# Designing an antibody Fv against a bacterial DUF2480 family protein

Target, a DUF2480 family protein (residues written without a prefix): MNFTIIDINDMLDKGIFKEDAFIAQAEQIDWALYKDKKILIRGCLSSIIPPWAYMILTGKLAAIAQSIRFGNEHDHIIILRKKNS

Starting Fv (heavy chain H:, light chain L:, each numbered sequentially): VH: DVQLQESGPSLVKPSQTLSLTCSVTGDFNEDFALSWIRKFPGNRLEYMGYVDDDDDTSYNPSLKSRISITRDTSKNQYYLDLNSVTTEDTATYYCANLNFDYWGQGTLVTVSA VL: DIVLTQSPATLSVTPGNSVSLSCRASQSVGREIHWYQQKSHESPRLLIKYVDERESGIPSRFRGRGRGTRFRLSINSVETEDFGMYFCQQLGSETVTFGGGTKLEIK

In silico complex, binder last:
């Protein structure tokens, strides 16, 4: 697997999605470390995650990642890919 | 739709390299990856690995360094090489896409002296 | 690797009756379990993703349930076209693995 994974389950507060905890964690991430990486954003199937949480992650990555996908390693949807043409 | 077809020898001797080709035709986009799966006698399925359109690979650790999955973009062909085979590598070999929506018909490879 | 244990190995049923096939994981896979059907001389066919999401074209008599380590595939009112092998598959770890299969055969 050649993905750099961002798993939203690692951003829950005791298994529960909490807005202020999520935003604080997103602020603490050194996003520059994701430059030119193939990013896989793994969702959470056991908790309700508001769509804006995924939009924040994508927004942080959009200008720097090589590509962004959502799902799991074998079943995902490409969100964006840096143009090489 | 995508069509996949495996080809290669049906008989390989122990200690040799098993080499198979998967030919891909049809309408697929640039985010395509090709996986290899095998089914042993007794119906056990084993995921072997994939190669994607960036030539990045992922292999089943159980196959360690014996496996190589490659491709030729000019021919839309994907290749499986499995080194140092034994009779335990006798199986039907399938190619499939990454999420296993599309499968080839499979090809039986027997490893026998 | 996560081991998937399917039971029973063989299940004999008269068409019209209902069956339930079991898949047990050696450690939790959450909801990342898929189910495949393989008929004689055919390639595997994806039936159900993520425990209970039927693929397009799959009849409603196929239903899945479970979470964590214990999963089941139910076939309500088995039809003659349903006979064959059934495999569960997990995607909850770094390596994809399959169960050993259940053969559904006519009684």
């Amino acid at each position: 697997m050649n993905f750099t994974i961002i798993d939203i389950n690692d951003m829950l507060d005791k298994g529960i999605f909490k807005e202020d905890a999520f935003i604080a964690q997103a602020e603490q991430i050194d996003w520059a470390l994701y430059k030119d990486k193939k990013i896989l954003i793994r969702g959470c199937l056991s908790s309700i995650i508001p769509p804006w949480a995924y939009m924040i992650l994508t927004g942080k990555l959009a200008a720097i990642a090589q590509s962004i996908r959502f799902g799991n390693e074998h079943d995902h949807i490409i969100i964006l890919r840096k143009k090489n043409s | 739709d995508v069509q996949l077809q495996e080809s290669g020898p049906s008989l390989v001797k122990p200690s040799q390299t098993l080499s198979l080709t998967c030919s891909v035709t049809g309408d697929f986009n640039e985010d395509f990856a090709l996986s290899w799966i095998r089914k042993f006698p007794g119906n056990r399925l084993e995921y072997m690995g994939y190669v994607d359109d960036d030539d990045d690979t992922s292999y089943n650790p159980s196959l360690k360094s014996r496996i190589s999955i490659t491709r030729d973009t000019s021919k839309n062909q994907y290749y499986l090489d499995l080194n140092s085979v034994t009779t335990e590598d006798t199986a039907t070999y399938y190619c499939a896409n990454l999420n296993f929506d599309y499968w080839g018909q499979g090809t039986l490879v027997t490893v026998s002296a | 690797d996560i081991v998937l244990t399917q039971s029973p190995a063989t299940l004999s049923v008269t068409p019209g009756n209902s069956v339930s096939l079991s898949c047990r994981a050696s450690q939790s896979v959450g909801r990342e379990i898929h189910w495949y059907q393989q008929k004689s001389h055919e390639s595997p066919r994806l039936l159900i993703k993520y425990v209970d999401e039927r693929e397009s074209g799959i009849p409603s008599r196929f239903r899945g349930r479970g979470r964590g380590t214990r999963f089941r595939l139910s076939i309500n009112s088995v039809e003659t076209e349903d006979f064959g092998m059934y495999f569960c598959q997990q995607l909850g770890s770094e390596t994809v693995t399959f169960g050993g299969g259940t053969k559904l055969e006519i009684k």

Every structure and binding outcome here comes from computation, and none from experiment.

## Variant 1: H:D53E, L:L91I, L:V96L

In the starting design, our first template, H:D53 forms a salt bridge with R81, while L:L91 and L:V96 rest against H74. What do these conservative replacements do?

Prediction: Predicted affinity rises, and this variant becomes the template. H:E53 pairs with R69, lies against I78 and R81, and makes a backbone hydrogen bond with R81. L:I91 adds a backbone hydrogen bond with N72, and both light-chain positions still touch H74. Nearby, H:E30 gains a salt bridge with K83 as H:D31 loses one with R69. Glutamate's longer reach may help, though no replacement is tested alone.

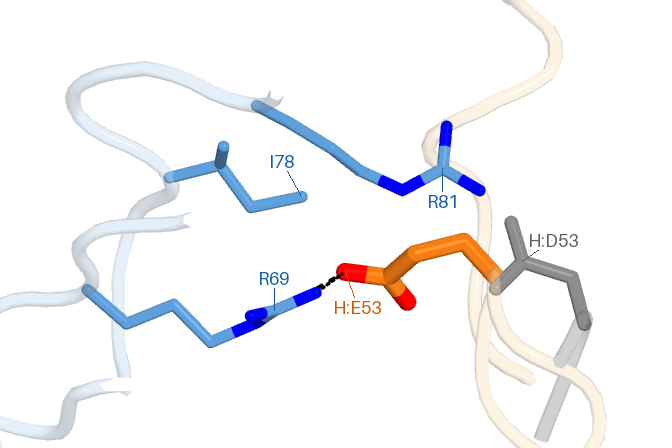
H:D53E beside R69, I78 and R81, with the old side chain gray, the new one orange and target residues blue. Here and below, any dashes link polar atoms that lie close in one sampled model; the description keeps to bonds found in a majority of the models.

## Variant 2: H:E30L, H:D54E, H:D56H

H:E30 pairs with K83, H:D54 with K38, R69 and R81, and H:D56 with K38. What follows when one acid is lengthened and the other two are replaced?

Prediction: Predicted binding is sharply reduced, and the template stays. The antibody cannot be placed reliably, so its contacts are unknown. Losing negative charge opposite a basic patch is a plausible cause.

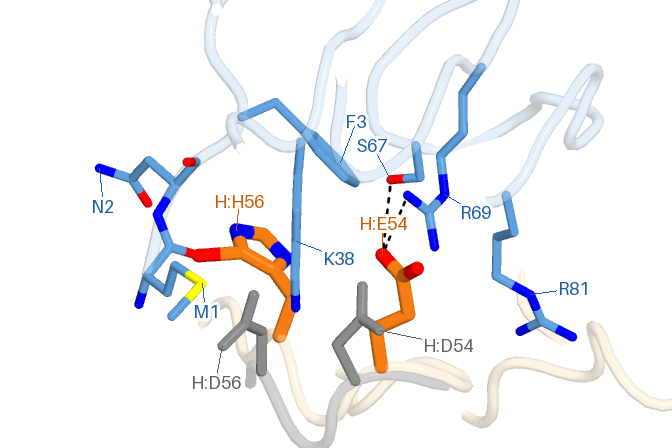
H:D54E and H:D56H near N2, K38, R69 and R81.

## Variant 3: H:D54W, L:R31Y, L:E32F

H:D54 engages K38, R69 and R81. In CDR-L1, L:R31 and L:E32 touch L45, and L:E32 also pairs with R42 and hydrogen-bonds to N72. How do aromatic rings fare here?

Prediction: This is a far poorer predicted binder and is set aside. No dependable pose emerges, but bulky neutral rings cannot form the acids' salt bridges, which may explain the result.

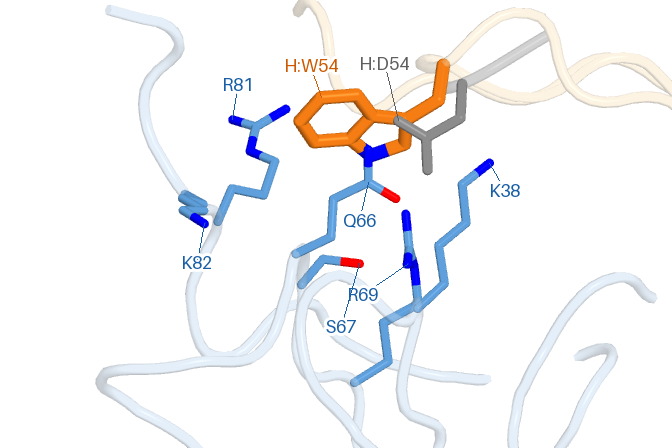
H:D54W with K38, Q66, R69 and R81.

## Variant 4: H:D52N, L:E55M

H:D52 in CDR-H2 forms a salt bridge with K38, while L:E55 in CDR-L2 has no lasting target contact. What happens when both become neutral?

Prediction: The variant is predicted to bind much more tightly, and both replacements enter the template. H:N52 gives up the salt bridge and only grazes F3. Its neighbour H:Y50 leaves M1, settles against E73 and hydrogen-bonds to N2 and E73. That rearrangement may outweigh the lost charge pair, although a contribution from L:M55 cannot be excluded.

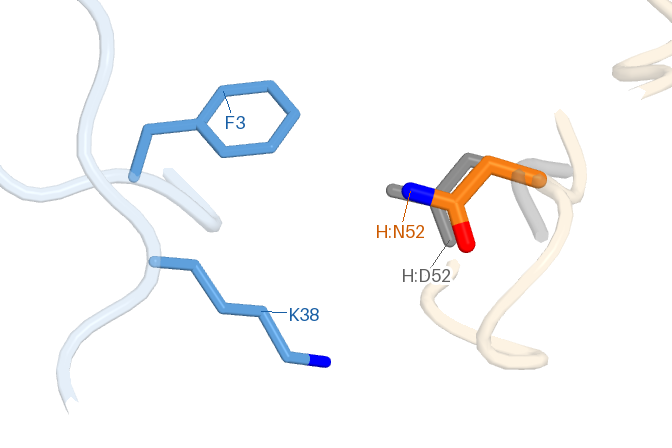
H:D52N beside F3 and K38.

## Variant 5: H:Y50G, H:N99D, H:F100K

H:Y50 bonds to N2 and E73 and leans on H74. In CDR-H3, H:N99 touches D75 and H:F100 brushes H74. What comes of removing the rings and adding charges?

Prediction: Predicted affinity falls steeply, so the template is kept. H:G50 and H:K100 make no stable contact, and H:D99 puts a negative charge beside D75. H:D56 and H:T57 also lose N2. Both repulsion and the missing tyrosine probably contribute.

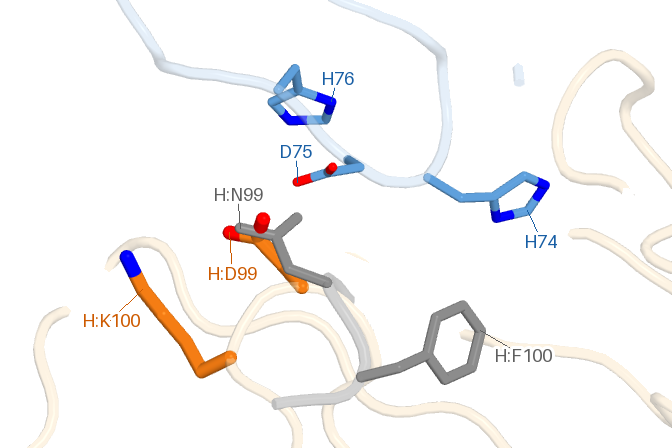
H:N99D and H:F100K near H74, D75 and H76.

## Variant 6: L:I33L, L:D52S

Neither L:I33 in CDR-L1 nor L:D52 in CDR-L2 consistently touches the target. Does replacing them matter?

Prediction: Predicted binding is essentially unchanged, and the replacements are not adopted. The new side chains also lack steady contacts, which likely explains the tolerance.

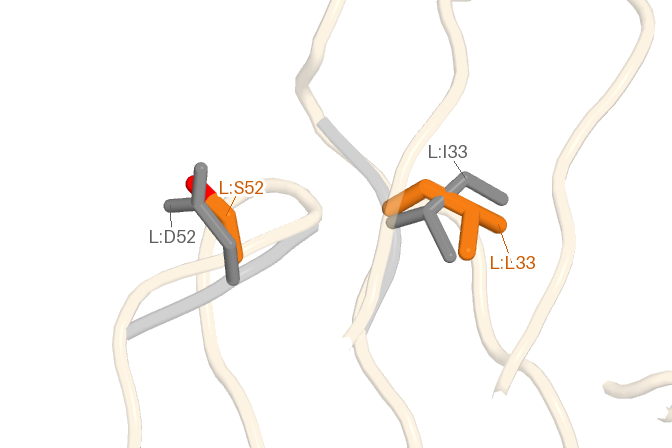
L:I33L and L:D52S, with no target residue close enough to draw.

## Variant 7: H:S58T, L:K49E, L:L96D

H:S58 lightly touches N2 and E73, the framework residue L:K49 forms a salt bridge with D75, and L:L96 sits against H74. How does a more acidic light chain fare?

Prediction: The variant is predicted to bind far more weakly and is dropped. Its pose is too uncertain to interpret. In the template's arrangement, L:E49 would probably repel D75, and L:D96 would put a charge where a nonpolar side chain meets H74.

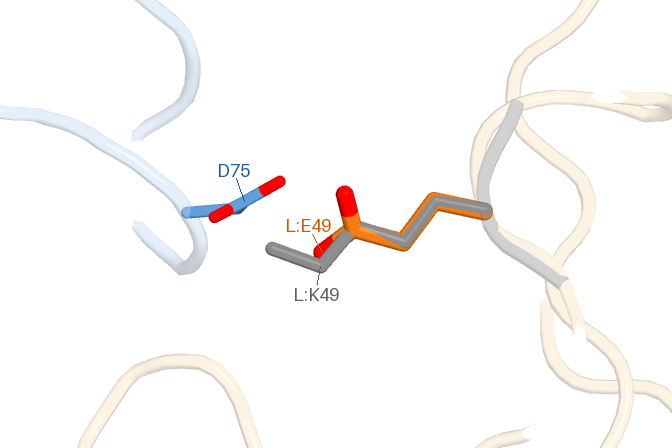
L:K49E near D75, with the variant laid onto the template's pose.

## Variant 8: H:D31Y, L:R31M

H:D31 in CDR-H1 touches I78 and pairs with R81, while L:R31 lies against L45. What do uncharged side chains do here?

Prediction: Predicted affinity falls, and the template stands. H:Y31 contacts I78 and R81 without a salt bridge, while L:M31 keeps the L45 contact. The lost charge pair is the likelier cause.

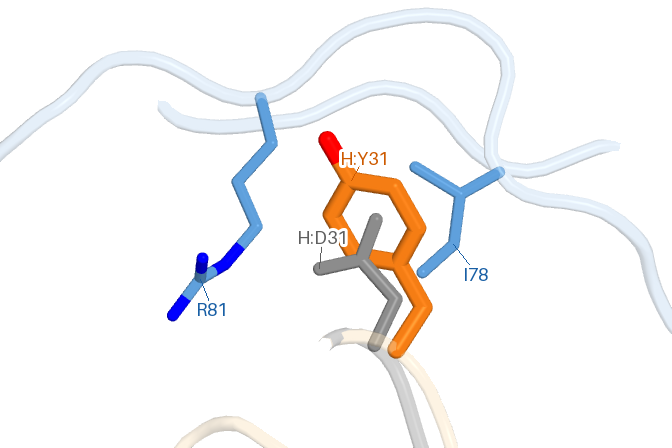
H:D31Y beside I78 and R81.

## Variant 9: H:D54F, H:T57L, H:S58N

Along CDR-H2, H:D54 pairs with K38, R69 and R81, H:T57 makes a backbone hydrogen bond with N2, and H:S58 skims N2 and E73. What if this stretch becomes more hydrophobic?

Prediction: Predicted binding is greatly reduced, and nothing is carried forward. H:F54 lies against R69 and R81 but cannot balance their charge, H:L57 scarcely reaches N2, and H:E53 loses I78 and R81. A new hydrogen bond from H:N58 to E73 appears to be too little compensation.

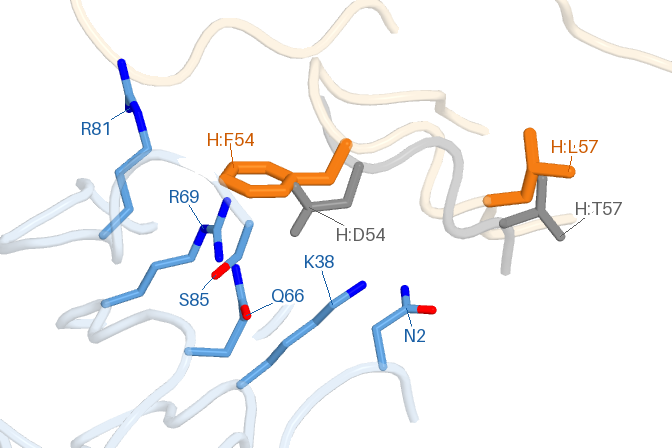
H:D54F and H:T57L with N2, K38, R69 and R81.

## Variant 10: H:N52D, H:F100G, L:E32Y

H:N52 grazes F3 and H:F100 grazes H74, while L:E32 pairs with R42 and bonds to N72. What happens when the original aspartate returns alongside a glycine and a tyrosine?

Prediction: The result is a much poorer predicted binder, leaving the template in place. H:D52 regains K38, but L:Y32 rests on L45 and N72 without the R42 salt bridge. H:Y50 loses its bond to N2, and H:R71 comes near the similarly charged R81. Any of these shifts could contribute.

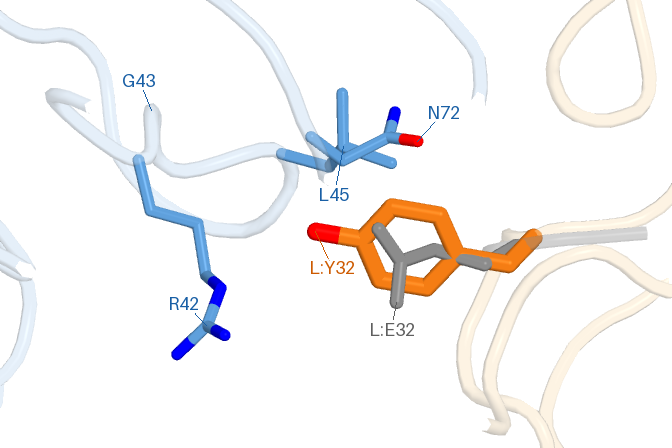
L:E32Y near R42, L45 and N72.

## Variant 11: H:Y50R, L:Y50L

H:Y50 contacts N2, E73 and H74. L:Y50 in CDR-L2 lies against L45 and D75 and hydrogen-bonds to D75. What is the effect of exchanging both tyrosines?

Prediction: Predicted affinity falls a long way, and both tyrosines stay. H:R50 bonds to H74 and the E73 backbone but misses N2, while L:L50 retains only L45. New bonds elsewhere, including L:H34 to D75, apparently cannot replace tyrosine's combination of a flat ring and a hydroxyl group.

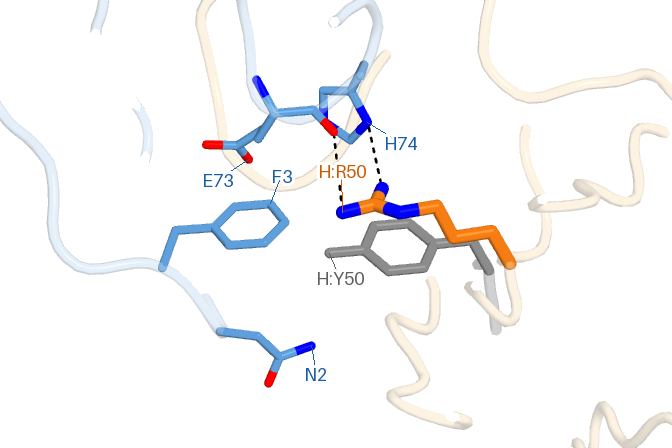
H:Y50R with N2, F3, E73 and H74.

## Variant 12: L:R31M, L:T95V, L:L96V

L:R31 touches L45. In CDR-L3, L:T95 has no persistent contact and L:L96 meets H74. How does this nonpolar set perform?

Prediction: Predicted binding is improved, and all three replacements join the template. L:M31 and L:V96 keep the same partners, and L:V95 remains out of steady contact. H:N99 gains a hydrogen bond to D75, and L:I91 gains contact with H74. Methionine may suit the hydrophobic L45, but it also appears in variant 8, so it does not guarantee a gain. Subtle repacking around H74 is another possibility.

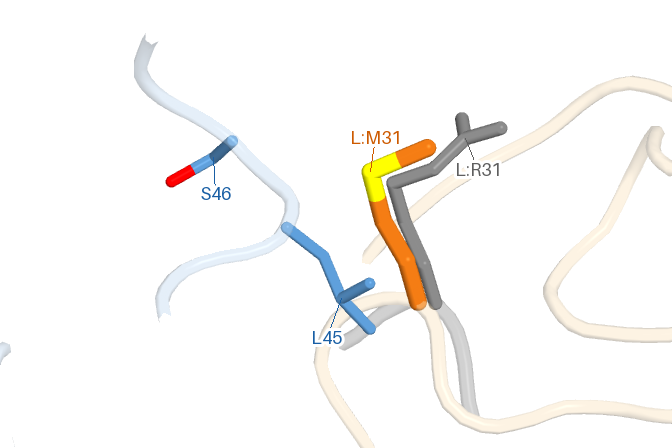
L:R31M beside L45 and S46.

## Variant 13: H:D54Q, L:K49R, L:Y50A

H:D54 pairs with K38, R69 and R81, while L:K49 and L:Y50 both hold D75. What do an amide, a different base and a small side chain change?

Prediction: This variant is predicted to bind much more weakly and is not kept. H:Q54 hydrogen-bonds to K38 and Q66 but forms no salt bridges. L:R49 preserves the pairing with D75, whereas L:A50 loses touch with the target. The missing acid and ring are the likeliest causes.

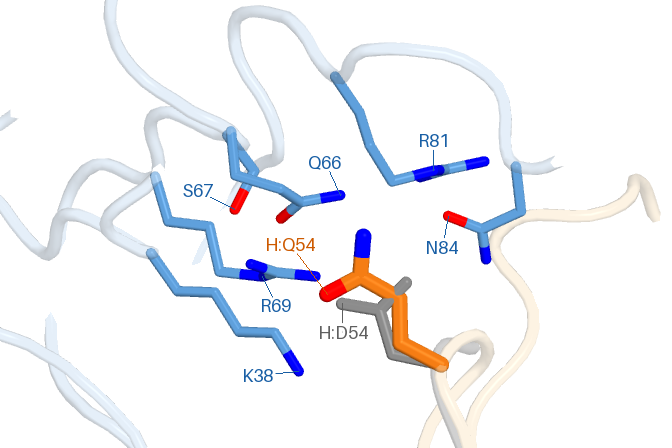
H:D54Q near K38, Q66, R69 and R81.

## Variant 14: H:D54G, L:I91V, L:E94L

H:D54 engages the same basic patch, L:I91 contacts N72 and H74, and L:E94 brushes M1 and H74. What if the first two shrink and the third loses its charge?

Prediction: Predicted affinity falls sharply, and the template holds. H:G54 has no stable contact, and L:V91 only skims R42, N72 and H74. L:L94 gains contacts with E73 and H74, but H:Y50 loses its bonds to N2 and E73. Losses on both chains probably add up.

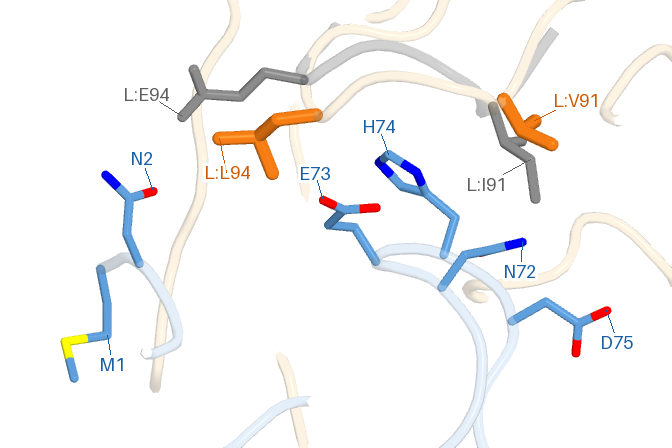
L:I91V and L:E94L with M1, N72, E73 and H74.

## Variant 15: H:N52L, H:L98Y, L:Y50I

H:N52 just reaches F3, H:L98 in CDR-H3 rests on H74 and H76, and L:Y50 contacts L45 and D75. How does reshaping these side chains affect binding?

Prediction: This is a poorer predicted binder, so the template remains. H:L52 lies against F3 and K38, and H:Y98 bonds to the H76 backbone but leaves H74. L:I50 lacks the hydrogen bond to D75, and H:D54 loses R69. The added packing seems not to repay these polar losses.

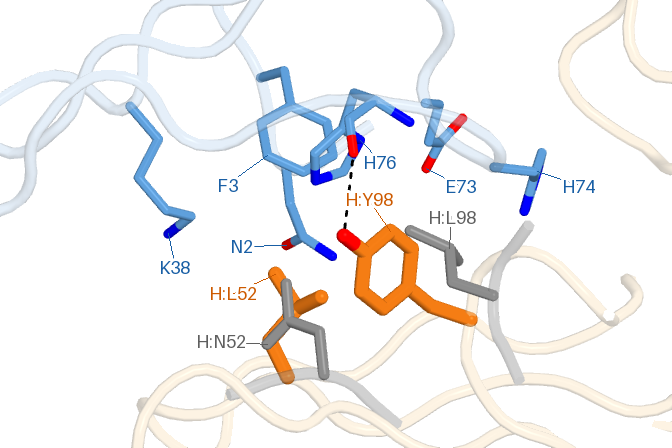
H:L98Y and H:N52L near F3, K38, H74 and H76.

## Variant 16: H:D56Y, H:T57I, L:S93T

H:D56 pairs with K38 and touches N2, H:T57 has a backbone hydrogen bond with N2, and L:S93 grazes H74. What do larger side chains bring?

Prediction: Predicted binding is strongly reduced, and the variant is discarded. H:Y56 keeps N2 but loses K38, H:I57 disengages, and H:Y50 loses its bonds to N2 and E73. L:T93 and H:N99 gain backbone bonds with H74, yet disruption of CDR-H2 probably dominates.

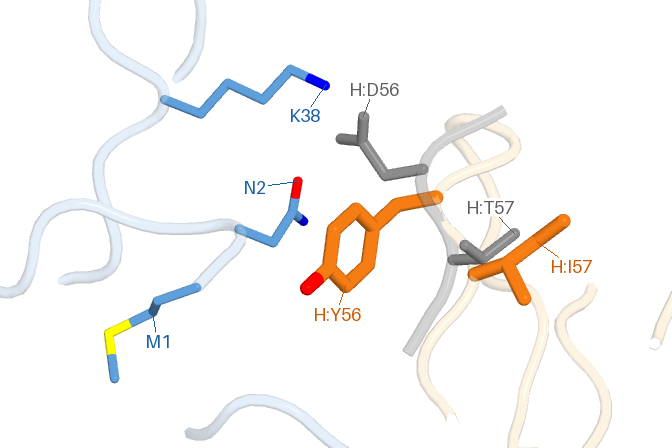
H:D56Y and H:T57I beside M1, N2 and K38.

## Variant 17: H:E53D, L:I91L

H:E53 contacts R69, I78 and R81, while L:I91 touches N72 and H74. What happens when both return to their starting identities?

Prediction: Predicted affinity falls markedly, and the template is retained. H:D53 forms salt bridges with R69 and R81 but lacks glutamate's packing and backbone bond. L:L91 loses N72, and H:E30 loses K83. Since the charges are the same, side-chain length and branching appear to matter at one or both positions.

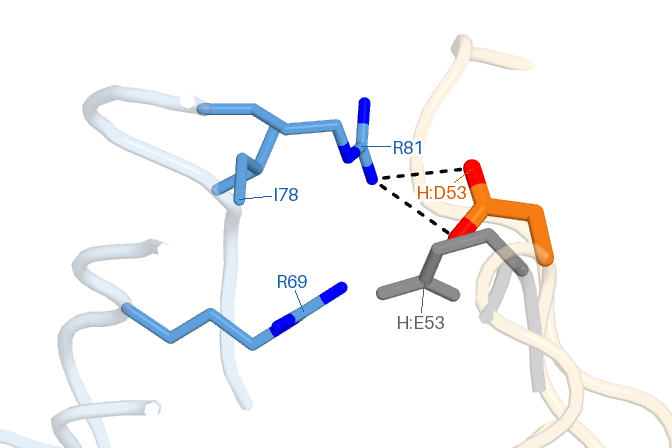
H:E53D with R69, I78 and R81.

## Variant 18: H:D56E, L:I91V

H:D56 contacts N2 and K38, and L:I91 lies against N72 and H74, with a backbone bond to N72. What does adding a carbon to one and removing a carbon from the other do?

Prediction: The variant is predicted to bind far more weakly and is not adopted. H:E56 keeps the K38 salt bridge but shifts from N2 to M1, while L:V91 retains only H74. H:Y50 also loses its bond to N2. Precise fit again seems important, though the two effects cannot be separated.

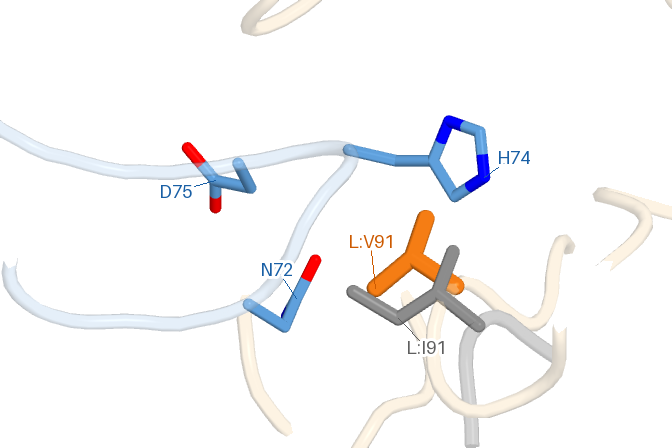
L:I91V near N72, H74 and D75.

## The final design

Variant 12 is the best overall and a far better predicted binder than the start. It carries H:D52N, H:D53E, L:R31M, L:E55M, L:L91I and L:T95V, with the original L:V96 restored.

Final sequence: VH: DVQLQESGPSLVKPSQTLSLTCSVTGDFNEDFALSWIRKFPGNRLEYMGYVNEDDDTSYNPSLKSRISITRDTSKNQYYLDLNSVTTEDTATYYCANLNFDYWGQGTLVTVSA VL: DIVLTQSPATLSVTPGNSVSLSCRASQSVGMEIHWYQQKSHESPRLLIKYVDERMSGIPSRFRGRGRGTRFRLSINSVETEDFGMYFCQQIGSEVVTFGGGTKLEIK

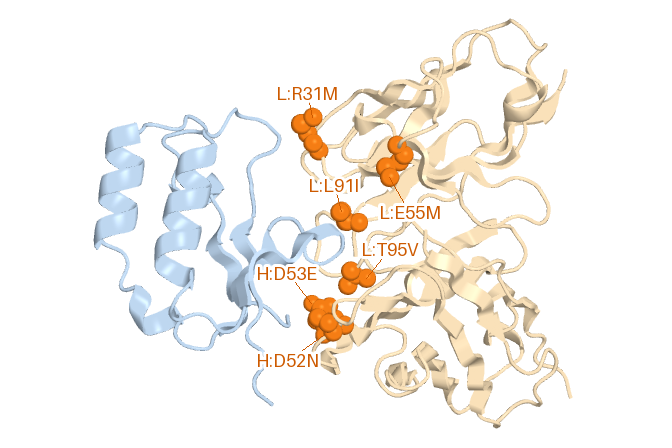
The final complex, with the target pale blue, the binder pale orange and side chains that differ from the start as orange spheres.

## What this target wants from a binder

The predictions favor acids opposite the basic patch of K38, R69, R81 and K83, supplied by H:E30, H:D31, H:E53, H:D54 and H:D56. Every variant that replaces H:D54 or H:D56 has much lower predicted affinity, even with glutamate. Not every salt bridge is needed, however, as the best design has a neutral H:N52.

Around the loop from N72 to D75, they favor tyrosines at H:Y50 and L:Y50, a positive L:K49 and a neutral H:N99 beside D75, and packing on H74 from H:Y47, H:L98, L:I91 and L:V96. Completing the interface, L:E32 pairs with R42, L:M31 meets L45, and H:T57 makes a backbone bond with N2.

The predictions disfavor acids near D75, bulky neutral residues in place of the interface acids, loss of H:Y50 or L:Y50, and leucine or valine in place of L:I91. Because every variant combines replacements, these preferences for individual positions remain inferences.